# Editing a nanobody against a PepSY domain-containing protein

The target, a bacterial PepSY domain-containing protein: MTVTVLEAVEDMLRSTYQQGKWTDGQRFFVQVRAYLGSQVHIRLHNMETGVTYDRLYDLSTGQVVAEHERASR

The starting nanobody, numbered sequentially along its chain: QVQLQESGGGSVQAGGSLTLSCAASGYTGNIRLMGWFRQAPGKENEGVAAITRRTGRTTYADSVKGRFTISRDNAKDTVYLRMNSLKPEDTAIYYCASITLDLIRLLVESYWGQGTQVTVSS

Predicted complex (target, then binder):
């Protein structure tokens, strides 16, 4: 199932919401980097804590290929 | 800015049902997700259910799958959580939450309501 970059971002937001990564008033920057082919790297950067959540999506399938969480302090 | 107004909390006996409502107001055009978290005494917040505004895709905590159903009314910017087969373990404060995405600024923000108590007695 092919997905757009926006759909991948929305999927990531839904996943992090379900994992309890949100508290009231938190803000994140979204960073997107496209690679050749169909892969896109999406990073959510928590502006208050510095924690990042990273995913590599394959847009041609809509699947998460890799993901990482980095604590940064 | 987004304001969230919750309703529908209360006390029921185990096996009972409740439906929570959450209406969003203010600058709602950027809302991408709405849903619920819950917090029981002495525990961390748990994401219960969420639904995307644009496509209606849902997610649920494993502990509530098959018993809880999230739904939406986009015309009213409102989501509902139908909770069936309630257990004492579902006792918690339930918070409505929304996530906005500003595509120009690439900024995501979360907004929470004040919470509503659900108490399930055995």
């Amino acid at each position: 199932m092919t997905v757009t970059v926006l759909e991948a971002v929305e999927d990531m937001l839904r996943s992090t919401y379900q994992q309890g990564k949100w508290t009231d008033g938190q803000r994140f920057f979204v960073q997107v980097r496209a690679y050749l082919g169909s892969q896109v790297h999406i990073r959510l950067h928590n502006m208050e804590t510095g924690v990042t959540y990273d995913r590599l999506y394959d847009l041609s399938t809509g699947q998460v290929v890799a993901e990482h969480e980095r604590a940064s302090r | 800015q987004v304001q969230l107004q919750e309703s529908g909390g209360g006390s029921v006996q185990a096996g009972g049902s409740l439906t929570l409502s959450c209406a969003a107001s203010g600058y709602t055009g950027n809302i991408r997700l709405m849903g619920w978290f819950r917090q029981a005494p002495g525990k961390e917040n748990e994401g219960v259910a969420a639904i995307t505004r644009r496509t209606g895709r849902t997610t649920y905590a494993d502990s509530v799958k098959g018993r809880f159903t999230i739904s939406r009314d986009n015309a009213k910017d409102t989501v509902y959580l139908r909770m069936n087969s309630l257990k004492p373990e579902d006792t918690a404060i339930y918070y409505c939450a929304s996530i906005t995405l500003d595509l120009i600024r690439l900024l995501v923000e979360s907004y929470w309501g004040q919470g509503t108590q659900v108490t399930v007695s055995s």

Every structure and binding outcome here is predicted by computer, and none is measured.

## The CDR loops and the target's helix

Q: What does L103→I do in the binder's CDR3?

A: Predicted binding is about the same, so the starting design remains the running best. L103 only grazes target L6, and isoleucine finds no lasting partner, which suggests this position contributes little.

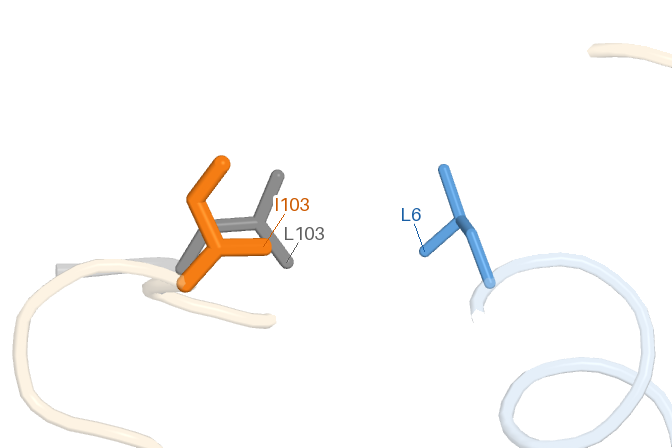
L103→I near target L6, with the old side chain gray, the new one orange and target residues blue. Dashes in these pictures mark polar contacts in a single prediction; the discussion ignores those that don't recur across predictions.

Q: How does G35→E/L106→F fare, spanning CDR1 and CDR3?

A: The mutant is predicted to bind far more weakly. In the running best, binder G35 and L106 make backbone hydrogen bonds to target Y17 and V30, respectively. With both side chains enlarged, no reliable bound arrangement emerges, and this mutant cannot tell us which edit is responsible.

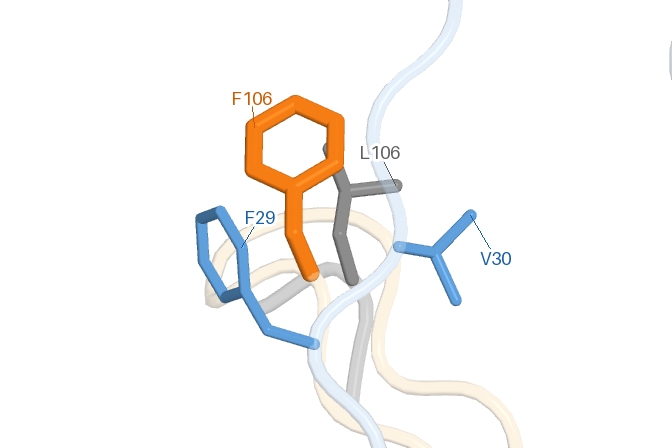
L106→F with target F29 and V30.

Q: What about I99→P in CDR3?

A: Weaker binding is predicted. Binder I99 rests against target L13, Y17 and W22, a hydrophobic patch well suited to isoleucine. The mutant cannot be placed with confidence, but proline probably covers that patch less well and may also constrain the loop.

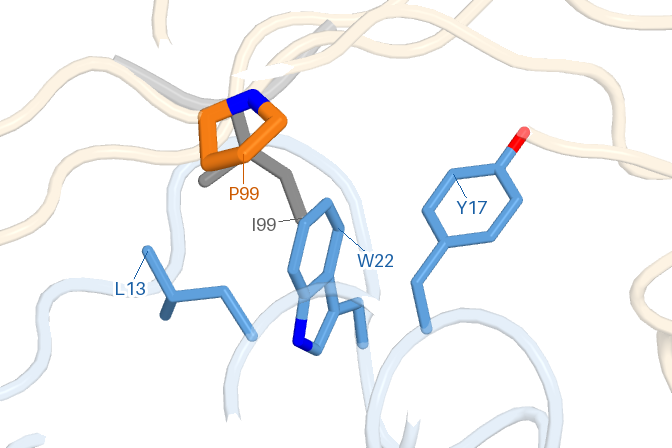
I99→P with target L13, Y17 and W22.

Q: What happens with R54→E/T58→E in CDR2?

A: The prediction hardly moves, and neither edit is kept. Binder R54 gives up salt bridges to target E7 and E10, though the new glutamate still lies against E10 and makes a backbone hydrogen bond with it. Binder position 58 loses a faint touch on target R14. A new salt bridge from binder R57 to target D11 may offset the losses.

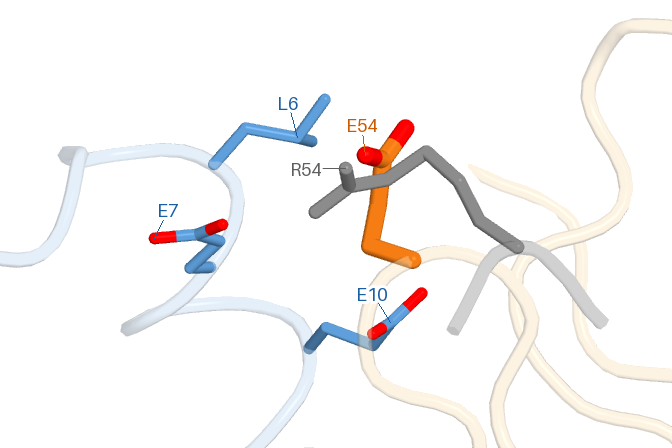
R54→E with target L6, E7 and E10.

## Around the target's strand edge

Q: Where does L106→N/S110→D in CDR3 leave us?

A: With a mutant predicted to bind much more weakly. Binder L106 pairs backbones with target V30. Binder S110 does likewise with target G25 and Q26, while lying against W22 and hydrogen-bonding to the backbones of T23 and Q26. The mutant has no dependable pose. Losing a hydrophobic side chain or placing a charge beside backbone carbonyls could each be costly.

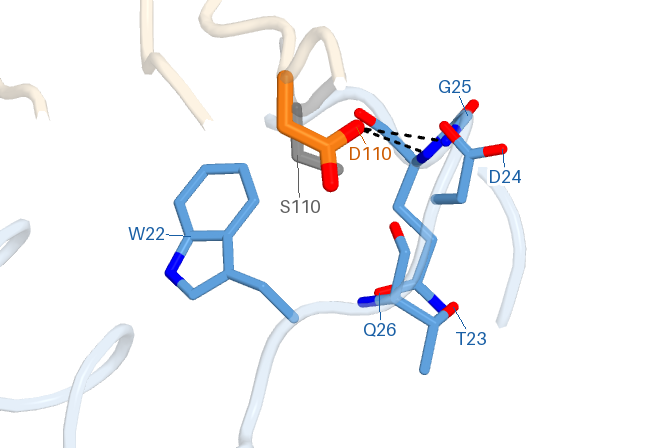
S110→D with target W22 through Q26.

Q: What follows from R53→L/L107→I, in CDR2 and CDR3?

A: This mutant is predicted to bind more tightly and becomes the running best, carrying both edits forward. Binder position 53 has no stable target contact before or after. Position 107 trades target F29 for M47, another hydrophobic partner, and binder T52 gains contact with target E10. Neither edit can be credited alone.

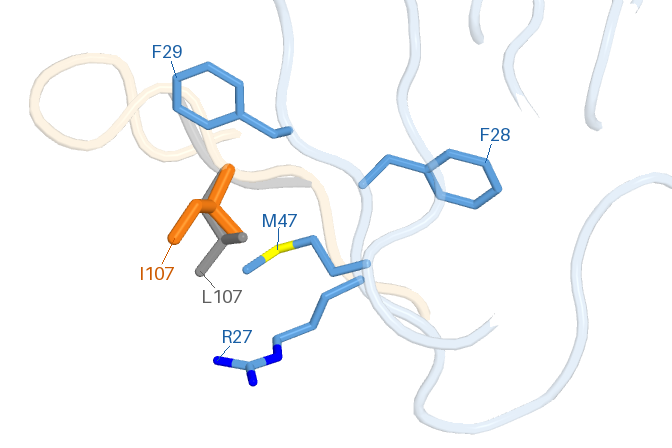
L107→I with target R27, F28, F29 and M47.

Q: How does the CDR3 edit S110→G compare?

A: It is predicted to bind more weakly. Glycine preserves the backbone pairing with target G25 and Q26, but loses serine's contact with target W22 and its hydrogen bond to the backbone of target T23. The small hydroxyl-bearing side chain seems to add something beyond strand pairing.

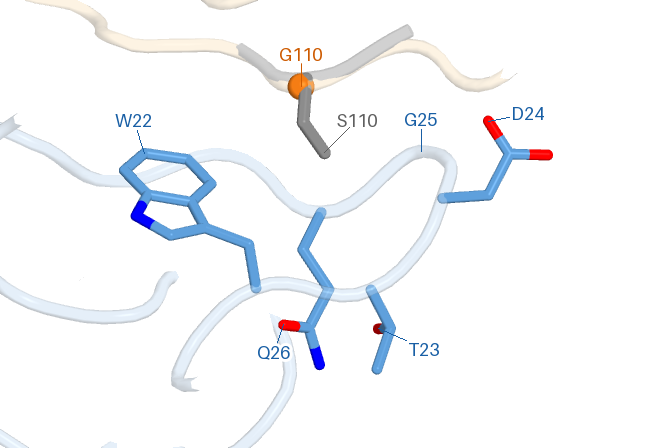
S110→G with target W22 through Q26.

## CDR1, CDR2 and the helix face

Q: What does G35→E do by itself in CDR1?

A: Predicted binding is far weaker, again with no trustworthy pose. This edit could therefore account for the earlier G35→E/L106→F result. Binder G35 hydrogen-bonds through its backbone to target Y17, and having no side chain probably leaves room for the tyrosine ring.

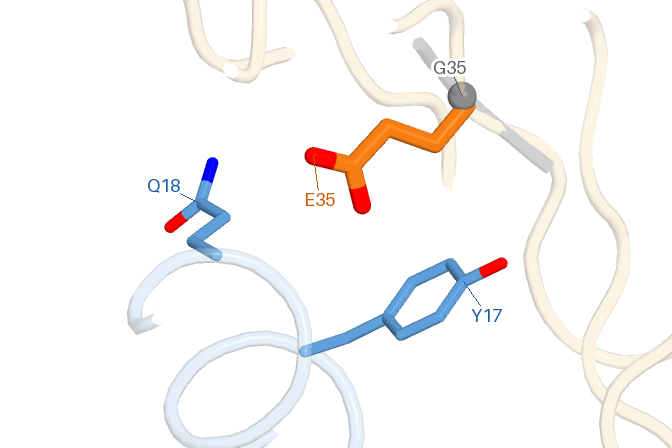
G35→E with target Y17 and Q18.

Q: And R57→Q in CDR2?

A: Binding is predicted to be essentially unchanged, so the running best stands. Binder R57 sits near another positive charge, target R14, whereas neutral glutamine simply rests against that residue. Any repulsion relieved appears to matter little.

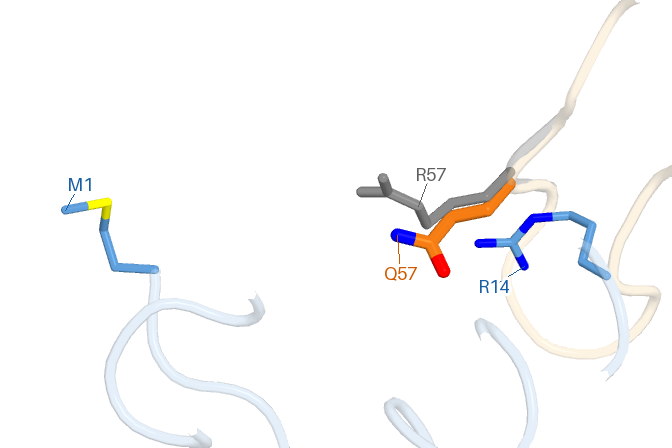
R57→Q with target M1 and R14.

Q: What is the effect of M34→W in CDR1?

A: Tighter binding is predicted, making this mutant the running best. Both methionine and tryptophan only brush target Y17, so direct contact does not explain it. Binder F37, R54 and R57 gain packing against target W22, E10 and R14, respectively, while some contacts with target Y17 and Q18 disappear. Position 34 usually faces a nanobody's core, so tryptophan may reshape the binding surface from within.

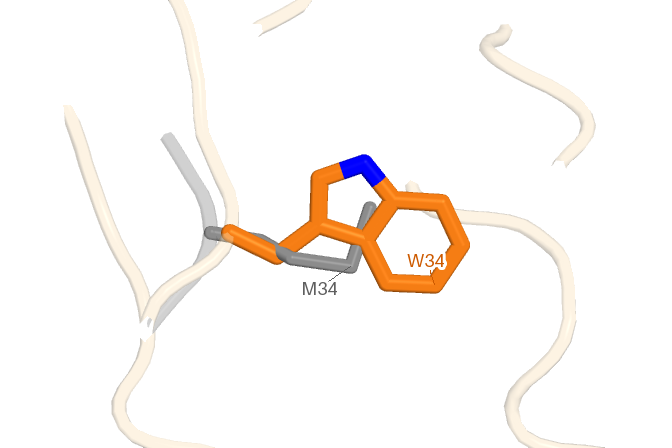
M34→W, with no target residue near enough to be drawn.

Q: How does L33→Y/T52→I turn out, across CDR1 and CDR2?

A: The mutant is predicted to bind much more weakly. Binder L33 nestles against target L13, R14 and Y17, and binder T52 hydrogen-bonds to target R14. No convincing complex is modelled after the edits. Tyrosine may crowd the helix, and isoleucine lacks threonine's hydroxyl, but their effects cannot be separated.

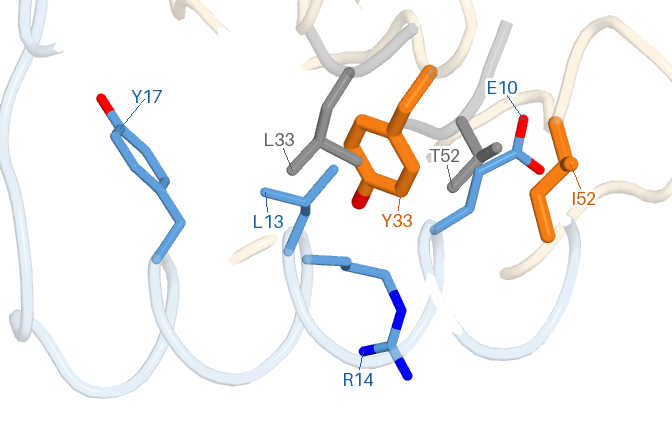
L33→Y/T52→I with target E10, L13, R14 and Y17.

## CDR3 and the surface between helix and strand

Q: What comes of I107→R in CDR3?

A: Predicted binding weakens sharply. Like isoleucine, arginine touches target M47, but it also brings a positive charge close to target R27. Repulsion is a plausible cause, given that uncharged leucine and isoleucine are both accommodated here.

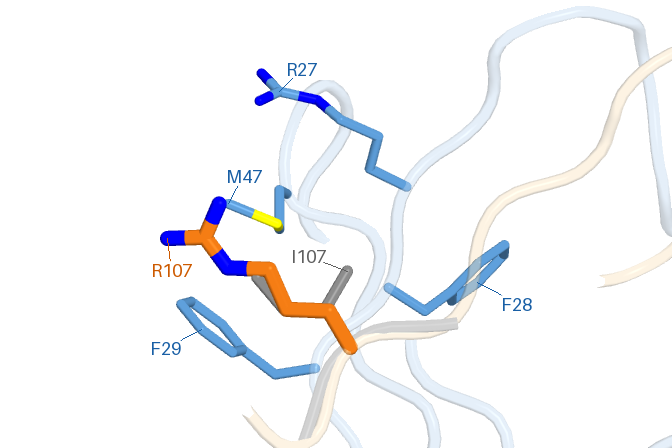
I107→R with target R27, F28, F29 and M47.

Q: How about I99→T, also in CDR3?

A: The mutant is predicted to bind far more weakly. In the running best, binder I99 touches target Y17 and W22, while the smaller, more polar threonine reaches only W22. Binder L33 and F37 also lose contact with target L13 and W22, respectively. Together with the proline result, this suggests the site needs isoleucine's hydrophobic bulk.

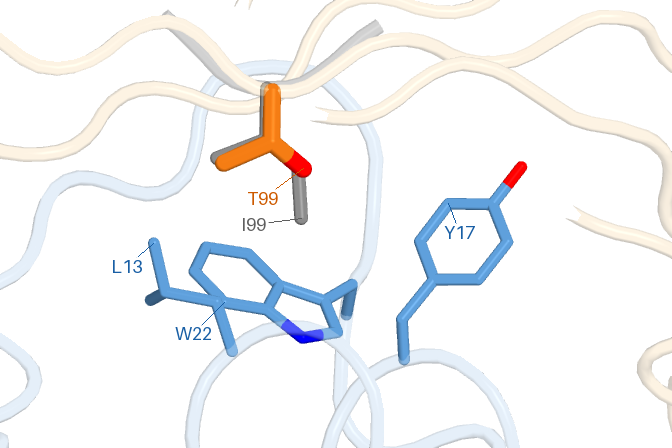
I99→T with target L13, Y17 and W22.

Q: What does V108→I do in the same loop?

A: The prediction is for weaker binding. Binder V108 fits among target L13, W22, F28 and V30 and pairs backbones with F28. Isoleucine retains that pairing and the other neighbours, but no longer packs against F28. The pocket may be too snug for an extra methylene.

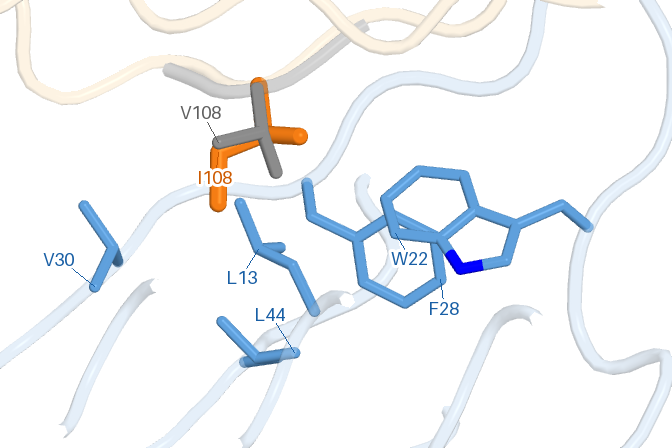
V108→I with target L13, W22, F28, V30 and L44.

Q: How does T59→Y/A97→W fare, in CDR2 and CDR3?

A: It is predicted to bind much more weakly. Binder position 59 touches target R14 either way, and position 97 goes from skimming target Y17 to pressing on Y17 and W22. Yet binder T52 and R57 lose their hold on target R14, and binder Y60 loses its backbone hydrogen bond to target Q18. One or both large rings may push the helix out of position.

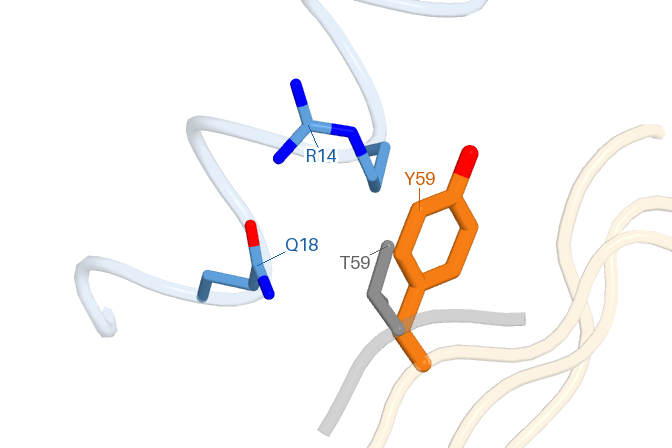
T59→Y with target R14 and Q18.

Q: What happens with L106→A in CDR3?

A: Far weaker binding is predicted. Alanine keeps the backbone pairing with target V30, but touches target F29 in place of leucine's packing on V30. Binder L33, F37 and Y60 also lose contacts, so leucine may help seat the wider interface. The earlier phenylalanine and asparagine here came with other edits and cannot be judged alone.

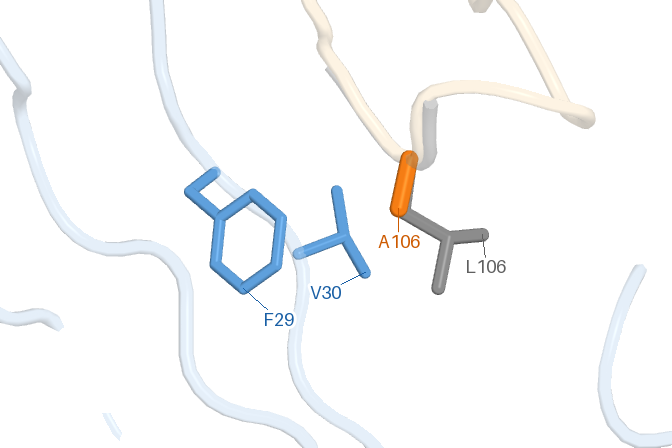
L106→A with target F29 and V30.

## What the target wants

The best design overall carries M34→W/R53→L/L107→I. It is predicted to bind far more tightly than the starting nanobody, with a moderately confident modelled interface.

Its sequence: QVQLQESGGGSVQAGGSLTLSCAASGYTGNIRLWGWFRQAPGKENEGVAAITLRTGRTTYADSVKGRFTISRDNAKDTVYLRMNSLKPEDTAIYYCASITLDLIRLIVESYWGQGTQVTVSS

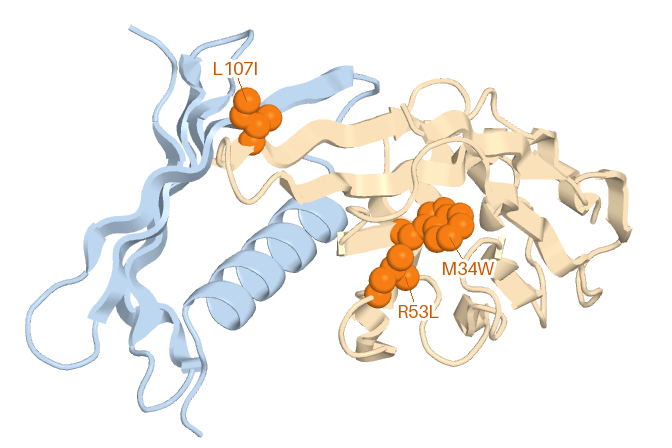
The final complex, with the target pale blue, the binder pale orange and side chains that differ from the start as orange spheres.

The predictions favor a binder that closely surrounds target Y17 and W22 while pairing its CDR3 backbone with the target strand from G25 to V30. Near the helix, they favor glycine at binder position 35, isoleucine at 99 and tryptophan at 34, which probably acts indirectly. Binder L33, F37 and T52 also engage this region, though none is tested alone. Along the strand, they favor leucine at binder position 106, an uncharged hydrophobic residue at 107, compact valine at 108 and serine at 110.

The edits tried at binder positions 54, 57, 58 and 103 make little predicted difference. The predictions argue against glutamate at binder position 35, positive charge near target R27, smaller side chains at binder positions 99, 106 and 110, extra bulk at 108, and large aromatic rings at 59 and 97 together.